# Side-chain replacements in a minibinder for a transposase protein

The target is the transposase IS204/IS1001/IS1096/IS1165 zinc-finger domain-containing protein from uncultured Desulfobacterium sp., possibly just one domain of it.

Target sequence: MEETAFFTRVLGITRPWFITKAELKQTEKRVDIYIDHSSGFAFPCPKCQRLCSVYDHMKEREFRHLNVCQMATFIHVRLPRIECPEHGVLQIVSGLGEENSGMTYEFESFVLDLEQECSIESVCRLLDMNWHP

Starting binder: SLRRILRRYLEFFERTWRIMAEFLELARRASDDDDDDDFDEYFGDEGDDFFRWLEEMAEEDQRRLREFRELFERFEERERRRRRRRRSRHQ

All structures and outcomes here are computed predictions, untested in the laboratory.

## Step 1: D45->P

Problem: Binder D45, in helix 3, has no lasting contact with the target. What does D45->P do?

Solution: Predicted affinity is essentially unchanged, and the starting design remains the baseline. Proline makes no lasting contact either, and this position seems to tolerate its rigid backbone.

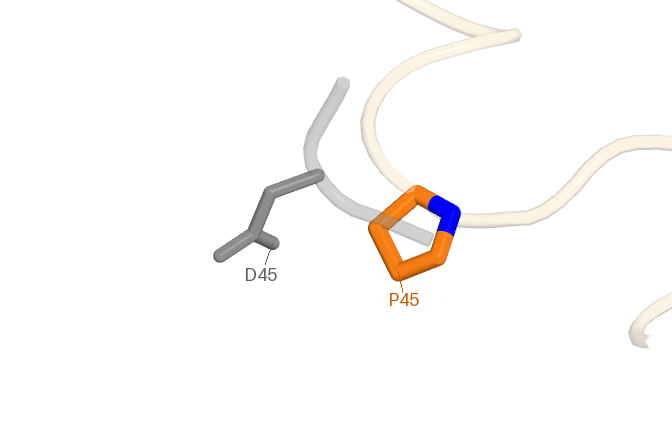
D45->P, with no target residue near enough to draw; close-ups show old side chains in gray, new ones in orange and target residues in blue. Only one of the repeated predictions is pictured each time, with dashes for its possible hydrogen bonds; the text follows the consensus of the predictions, so the two can differ.

## Step 2: T16->V/W53->F

Problem: Binder T16, in helix 1, touches target V10, while W53, in helix 3, lies against target F7, L24, Q26, C69 and M71. How does T16->V/W53->F fare?

Solution: Predicted binding holds about level, so the baseline stays. V16 still meets V10, although binder F12 loses it. F53 gives up F7 and C69 but keeps the rest, suggesting that a smaller aromatic ring can serve here.

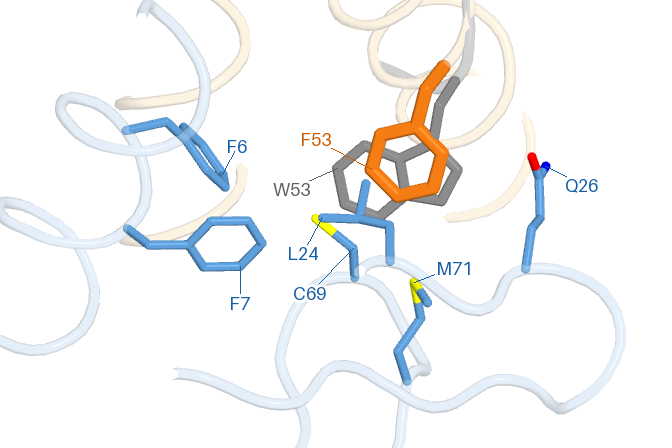
W53->F beside target F6, F7, L24, Q26, C69 and M71.

## Step 3: F13->H/W53->L

Problem: Binder F13, in helix 1, has no stable target contact, while W53 covers the patch around target L24 and M71. What follows from F13->H/W53->L?

Solution: The pair is predicted to weaken binding and is dropped. The complex cannot be modelled reliably. Leucine may cover too little of the patch, but H13 could also be responsible.

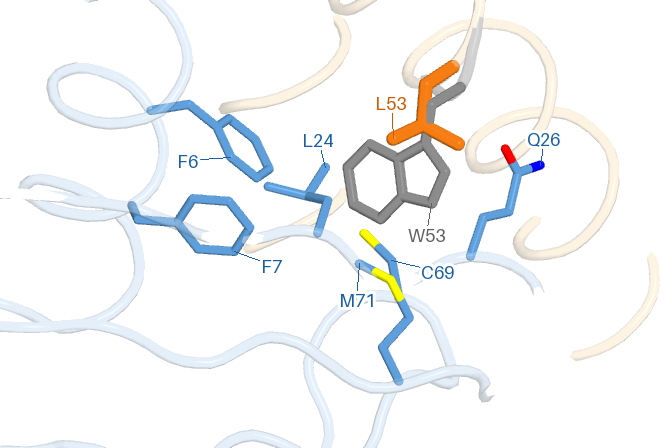
W53->L with target F6, F7, L24, Q26, C69 and M71.

## Step 4: E60->G

Problem: Binder E60, in helix 3, only grazes target Q70. Does E60->G matter?

Solution: Predicted affinity hardly moves, and the baseline stands. Glycine loses that touch, while binder L2 gains a backbone hydrogen bond to target E117 and binder F43 meets target E2. The glutamate apparently contributes little.

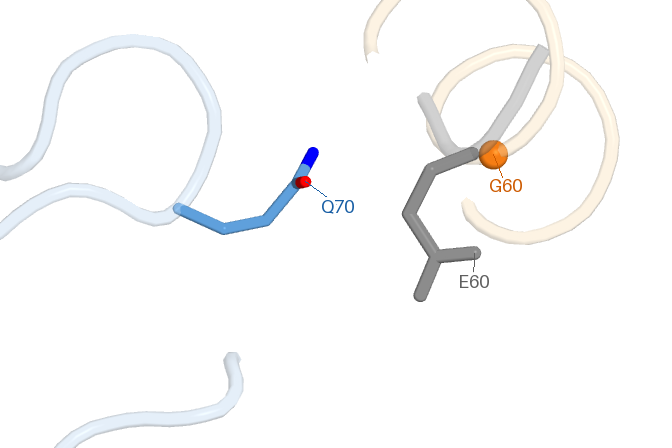
E60->G near target Q70.

## Step 5: G47->H/W53->H

Problem: Binder G47, in helix 3, makes no consistent target contact, and W53 rests on a largely hydrophobic patch. What happens with G47->H/W53->H?

Solution: Predicted affinity is lower, and neither replacement is kept. No dependable binding arrangement emerges. Histidine is aromatic but more polar than tryptophan or phenylalanine, so it may suit the patch poorly, though H47 could share the blame.

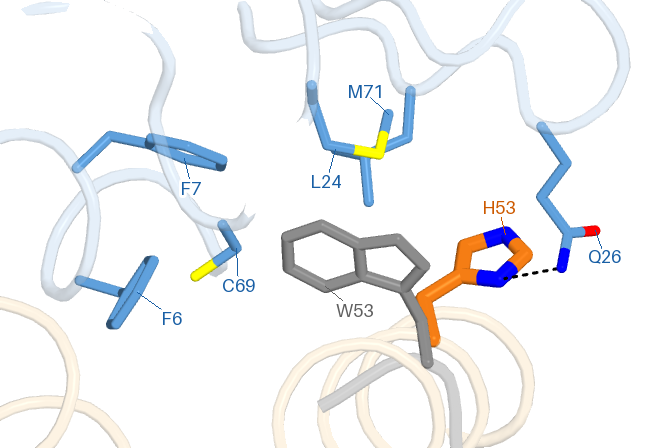
W53->H among target F6, F7, L24, Q26, C69 and M71.

## Step 6: F23->Q

Problem: Binder F23, in helix 1, sits against A5 and F6 on a target helix. What is the effect of F23->Q?

Solution: It is predicted to weaken binding and is discarded. The binder's placement becomes uncertain, probably because a flexible, polar amide substitutes poorly for a ring on this nonpolar surface.

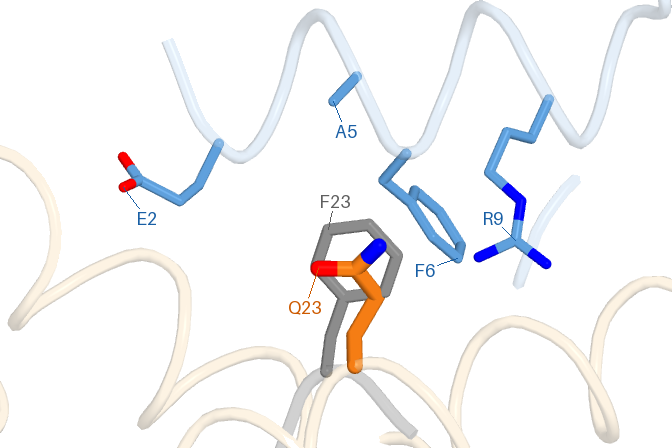
F23->Q beside target E2, A5, F6 and R9.

## Step 7: L71->Y

Problem: Binder L71, in helix 3, contacts target L126. What does L71->Y bring?

Solution: Predicted affinity is higher, and this design becomes the baseline. Y71 keeps the L126 contact, binder F68 now joins it there, and binder F43 meets target E2. The broader ring may help enclose the leucine.

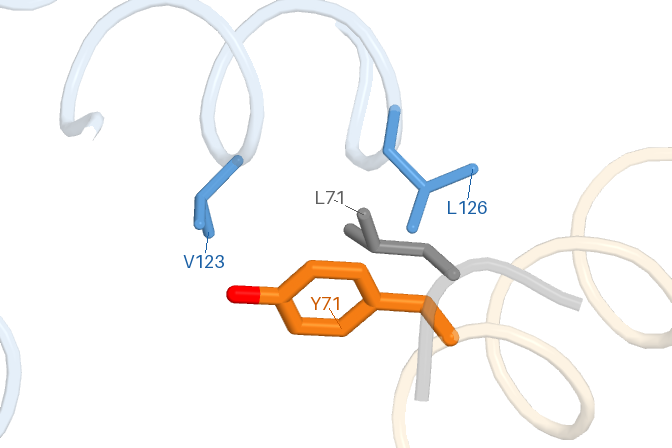
L71->Y near target V123 and L126.

## Step 8: M57->Q/E60->K

Problem: In binder helix 3, M57 touches target C69 and E60 brushes target Q70. How does M57->Q/E60->K compare?

Solution: Predicted binding is much the same, so the pair is not adopted. Q57 still reaches C69, while K60 finds no regular partner. As with glycine, position 60 seems undemanding.

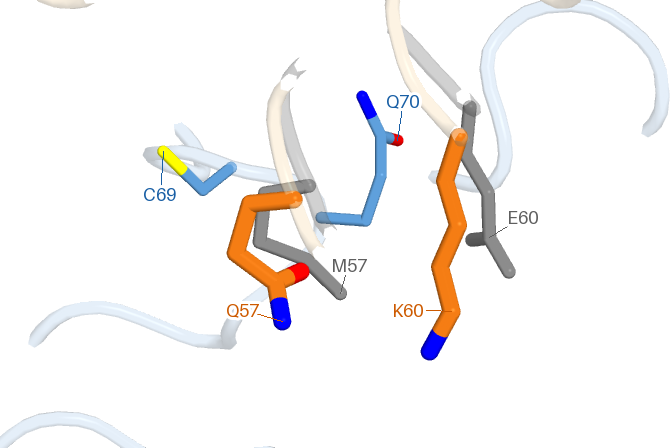
M57->Q/E60->K beside target C69 and Q70.

## Step 9: M57->Q

Problem: Binder M57 leans on target C69. What does M57->Q do alone?

Solution: Predicted affinity stays level, and the baseline keeps methionine. Glutamine preserves the C69 contact, perhaps because it has a similar reach.

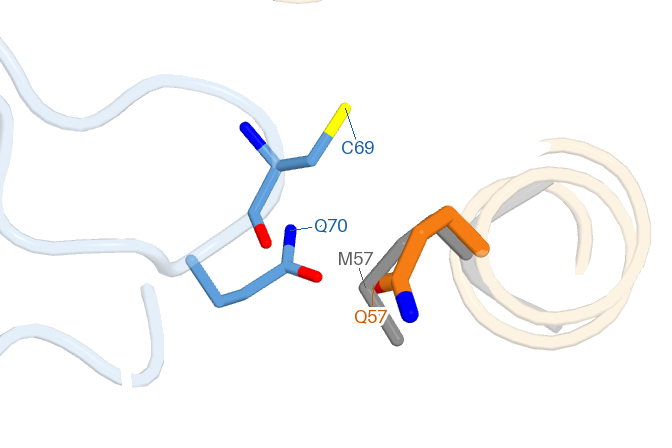
M57->Q with target C69 and Q70.

## Step 10: F23->Y

Problem: Binder F23 covers target A5 and F6. What happens when F23->Y adds a hydroxyl?

Solution: The replacement is predicted to weaken binding and is set aside. Y23 keeps the same partners, and binder E46 is no longer close to the like-charged target E3, so the contacts do not explain the loss. Taken with glutamine, this suggests that the site dislikes polar groups.

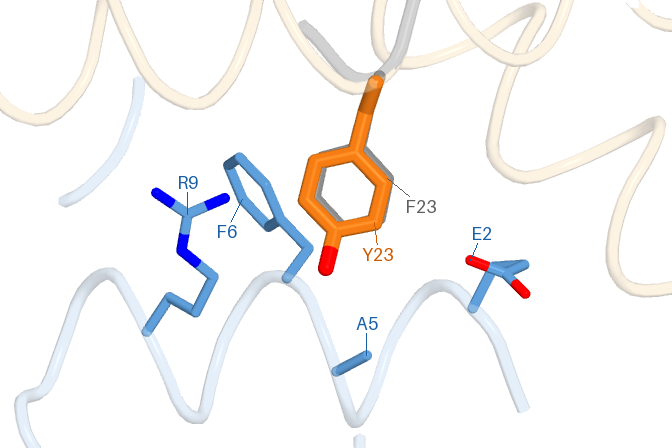
F23->Y near target E2, A5, F6 and R9.

## Step 11: G47->D

Problem: In the current baseline, binder G47 just skims target E2. What does G47->D do there?

Solution: It is predicted to strengthen binding and joins Y71 in the baseline. D47 lies against E2 and hydrogen bonds to its backbone. Binder F23 also reaches E2, and binder E46 no longer sits near target E3. Aspartate often accepts hydrogen bonds from exposed backbone NH groups at a helix's start, which may explain why it suits this acidic stretch.

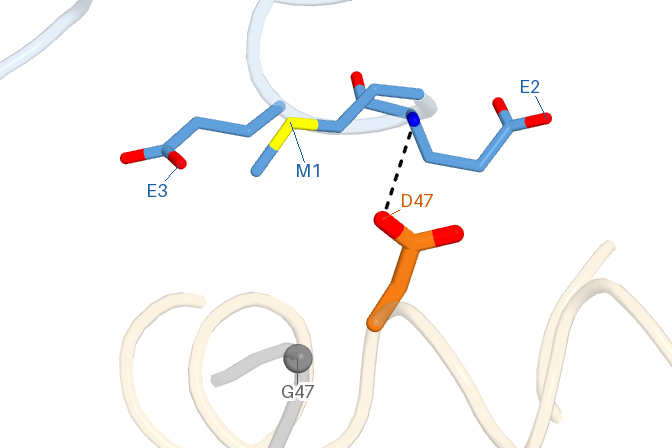
G47->D beside target M1, E2 and E3.

## Step 12: L2->F/E22->D

Problem: In binder helix 1, L2 has a backbone hydrogen bond with target E117, and E22 forms a salt bridge with target R9. How does L2->F/E22->D fare?

Solution: Predicted affinity falls, so the baseline stays. F2 touches E117 without the hydrogen bond, and D22 keeps the salt bridge. The lost bond or aspartate's shorter reach could matter, but their effects cannot be separated.

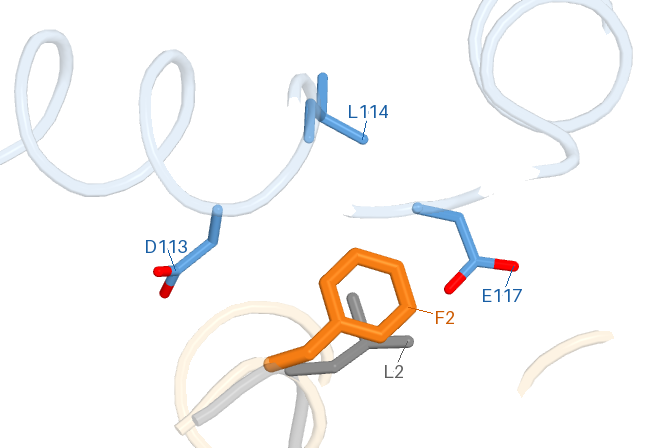
L2->F with target D113, L114 and E117, the old binder overlaid on the new pose.

## Step 13: Y9->H/L54->A

Problem: Binder Y9, in helix 1, contacts target F110, and L54, in helix 3, contacts target F6. What comes of Y9->H/L54->A?

Solution: Predicted affinity is far lower, and the pair is rejected. H9 touches F110 and L127, but A54 falls short of F6. Binder W53 shifts from target F7 to F6, binder M20 loses target C69, and binder L6 gains target V123. A gap beside F6 is a plausible cause, although H9 may contribute.

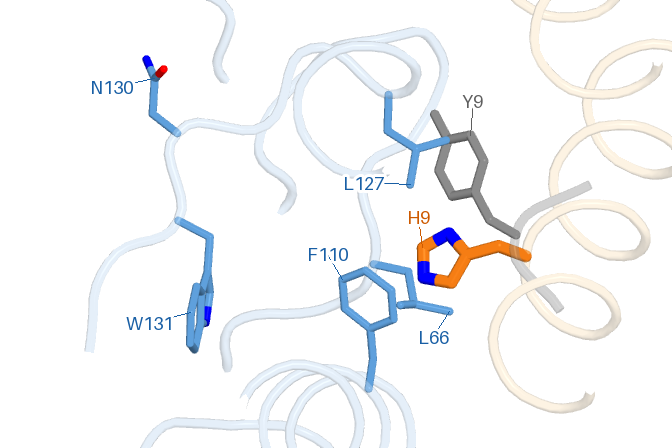
Y9->H amid target L66, F110, L127, N130 and W131.

## Step 14: E22->A

Problem: Binder E22 pairs with the positive charge of target R9. What does E22->A change?

Solution: It is predicted to weaken binding, so glutamate stays. Alanine makes no lasting contact, and the missing salt bridge is the likely cost.

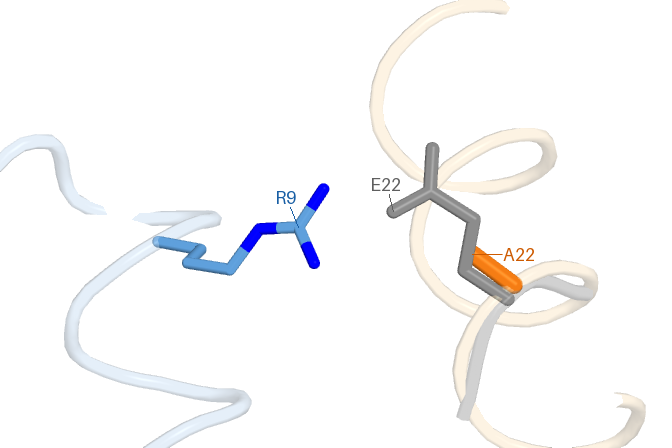
E22->A opposite target R9.

## Step 15: I19->S

Problem: Binder I19, in helix 1, nestles among target F6, R9 and V10. What is the result of I19->S?

Solution: Predicted affinity drops sharply, and the baseline keeps isoleucine. The modelled complex is too uncertain to show new contacts. Small, polar serine probably leaves a hydrophobic space unfilled.

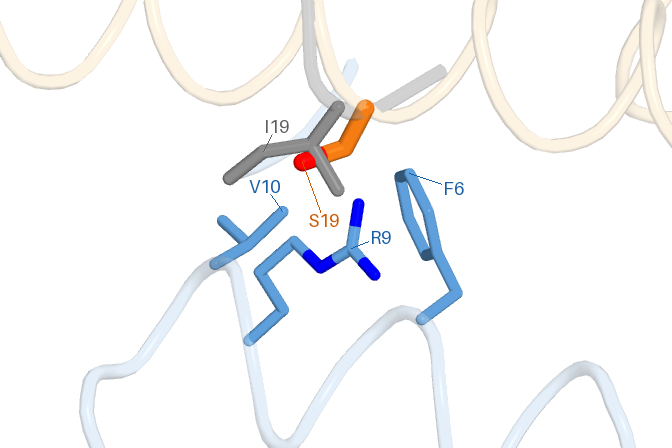
I19->S with target F6, R9 and V10.

## Step 16: F12->Y/T16->I

Problem: In binder helix 1, F12 touches target L66 and T16 touches target V10. What does F12->Y/T16->I do?

Solution: The pair is predicted to strengthen binding and is carried forward. Y12 keeps L66 and hydrogen bonds to the backbone of target N67, while I16 spans target V10 and V68. Binder Y9 gains a hydrogen bond to target D113, and binder W53 regains target M71. Binder L2 loses its hydrogen bond to target E117, and binder I5 leaves target F110 and L114. The added hydroxyl and larger hydrophobic side chain may both fit the target loop better, but neither is tested alone.

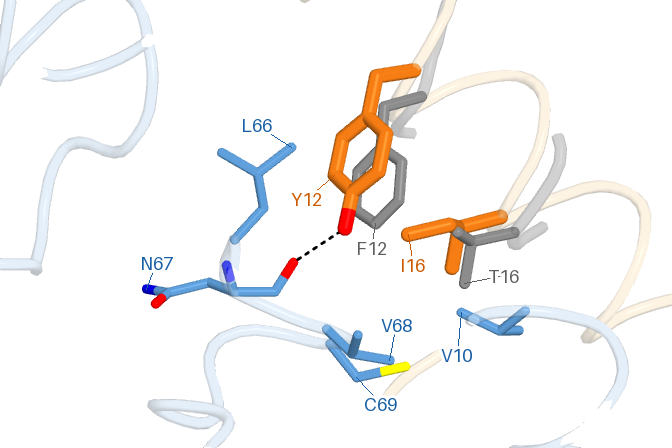
F12->Y/T16->I beside target V10, L66, N67, V68 and C69.

## The design with F12->Y/T16->I/G47->D/L71->Y

The best design carries these replacements. Its interface is confidently modelled, and its predicted affinity is far higher than the starting design's.

Final binder: SLRRILRRYLEYFERIWRIMAEFLELARRASDDDDDDDFDEYFGDEDDDFFRWLEEMAEEDQRRLREFREYFERFEERERRRRRRRRSRHQ

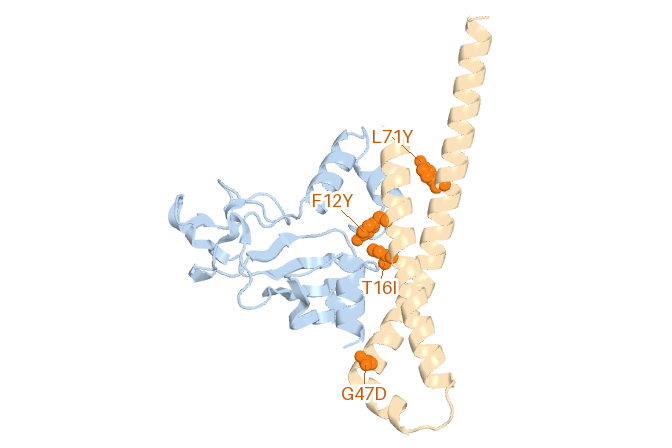
The final complex, with the target pale blue, the binder pale orange and the replaced side chains as orange spheres.

## What this target wants

The predictions favor hydrophobic cover for the target helix bearing A5, F6, F7 and V10. Binder I19 and F23 have the clearest support, with M20, F50 and L54 also lying against F6. Position 53 appears to need a large, mostly nonpolar ring, either tryptophan or phenylalanine.

Around that center, they favor binder E22 opposite target R9, D47 at the backbone of target M1 and E2, and Y71 against target L126. Binder Y12 and I16 are favored as a pair along the target loop from L66 to V68.

The predictions argue against serine at binder position 19, glutamine or tyrosine at 23, and alanine at 22. Leucine or histidine at 53 and alanine at 54 are also suspect, though each appears only alongside another replacement. Binder positions 45, 57 and 60 tolerate the changes tried, with no predicted gain.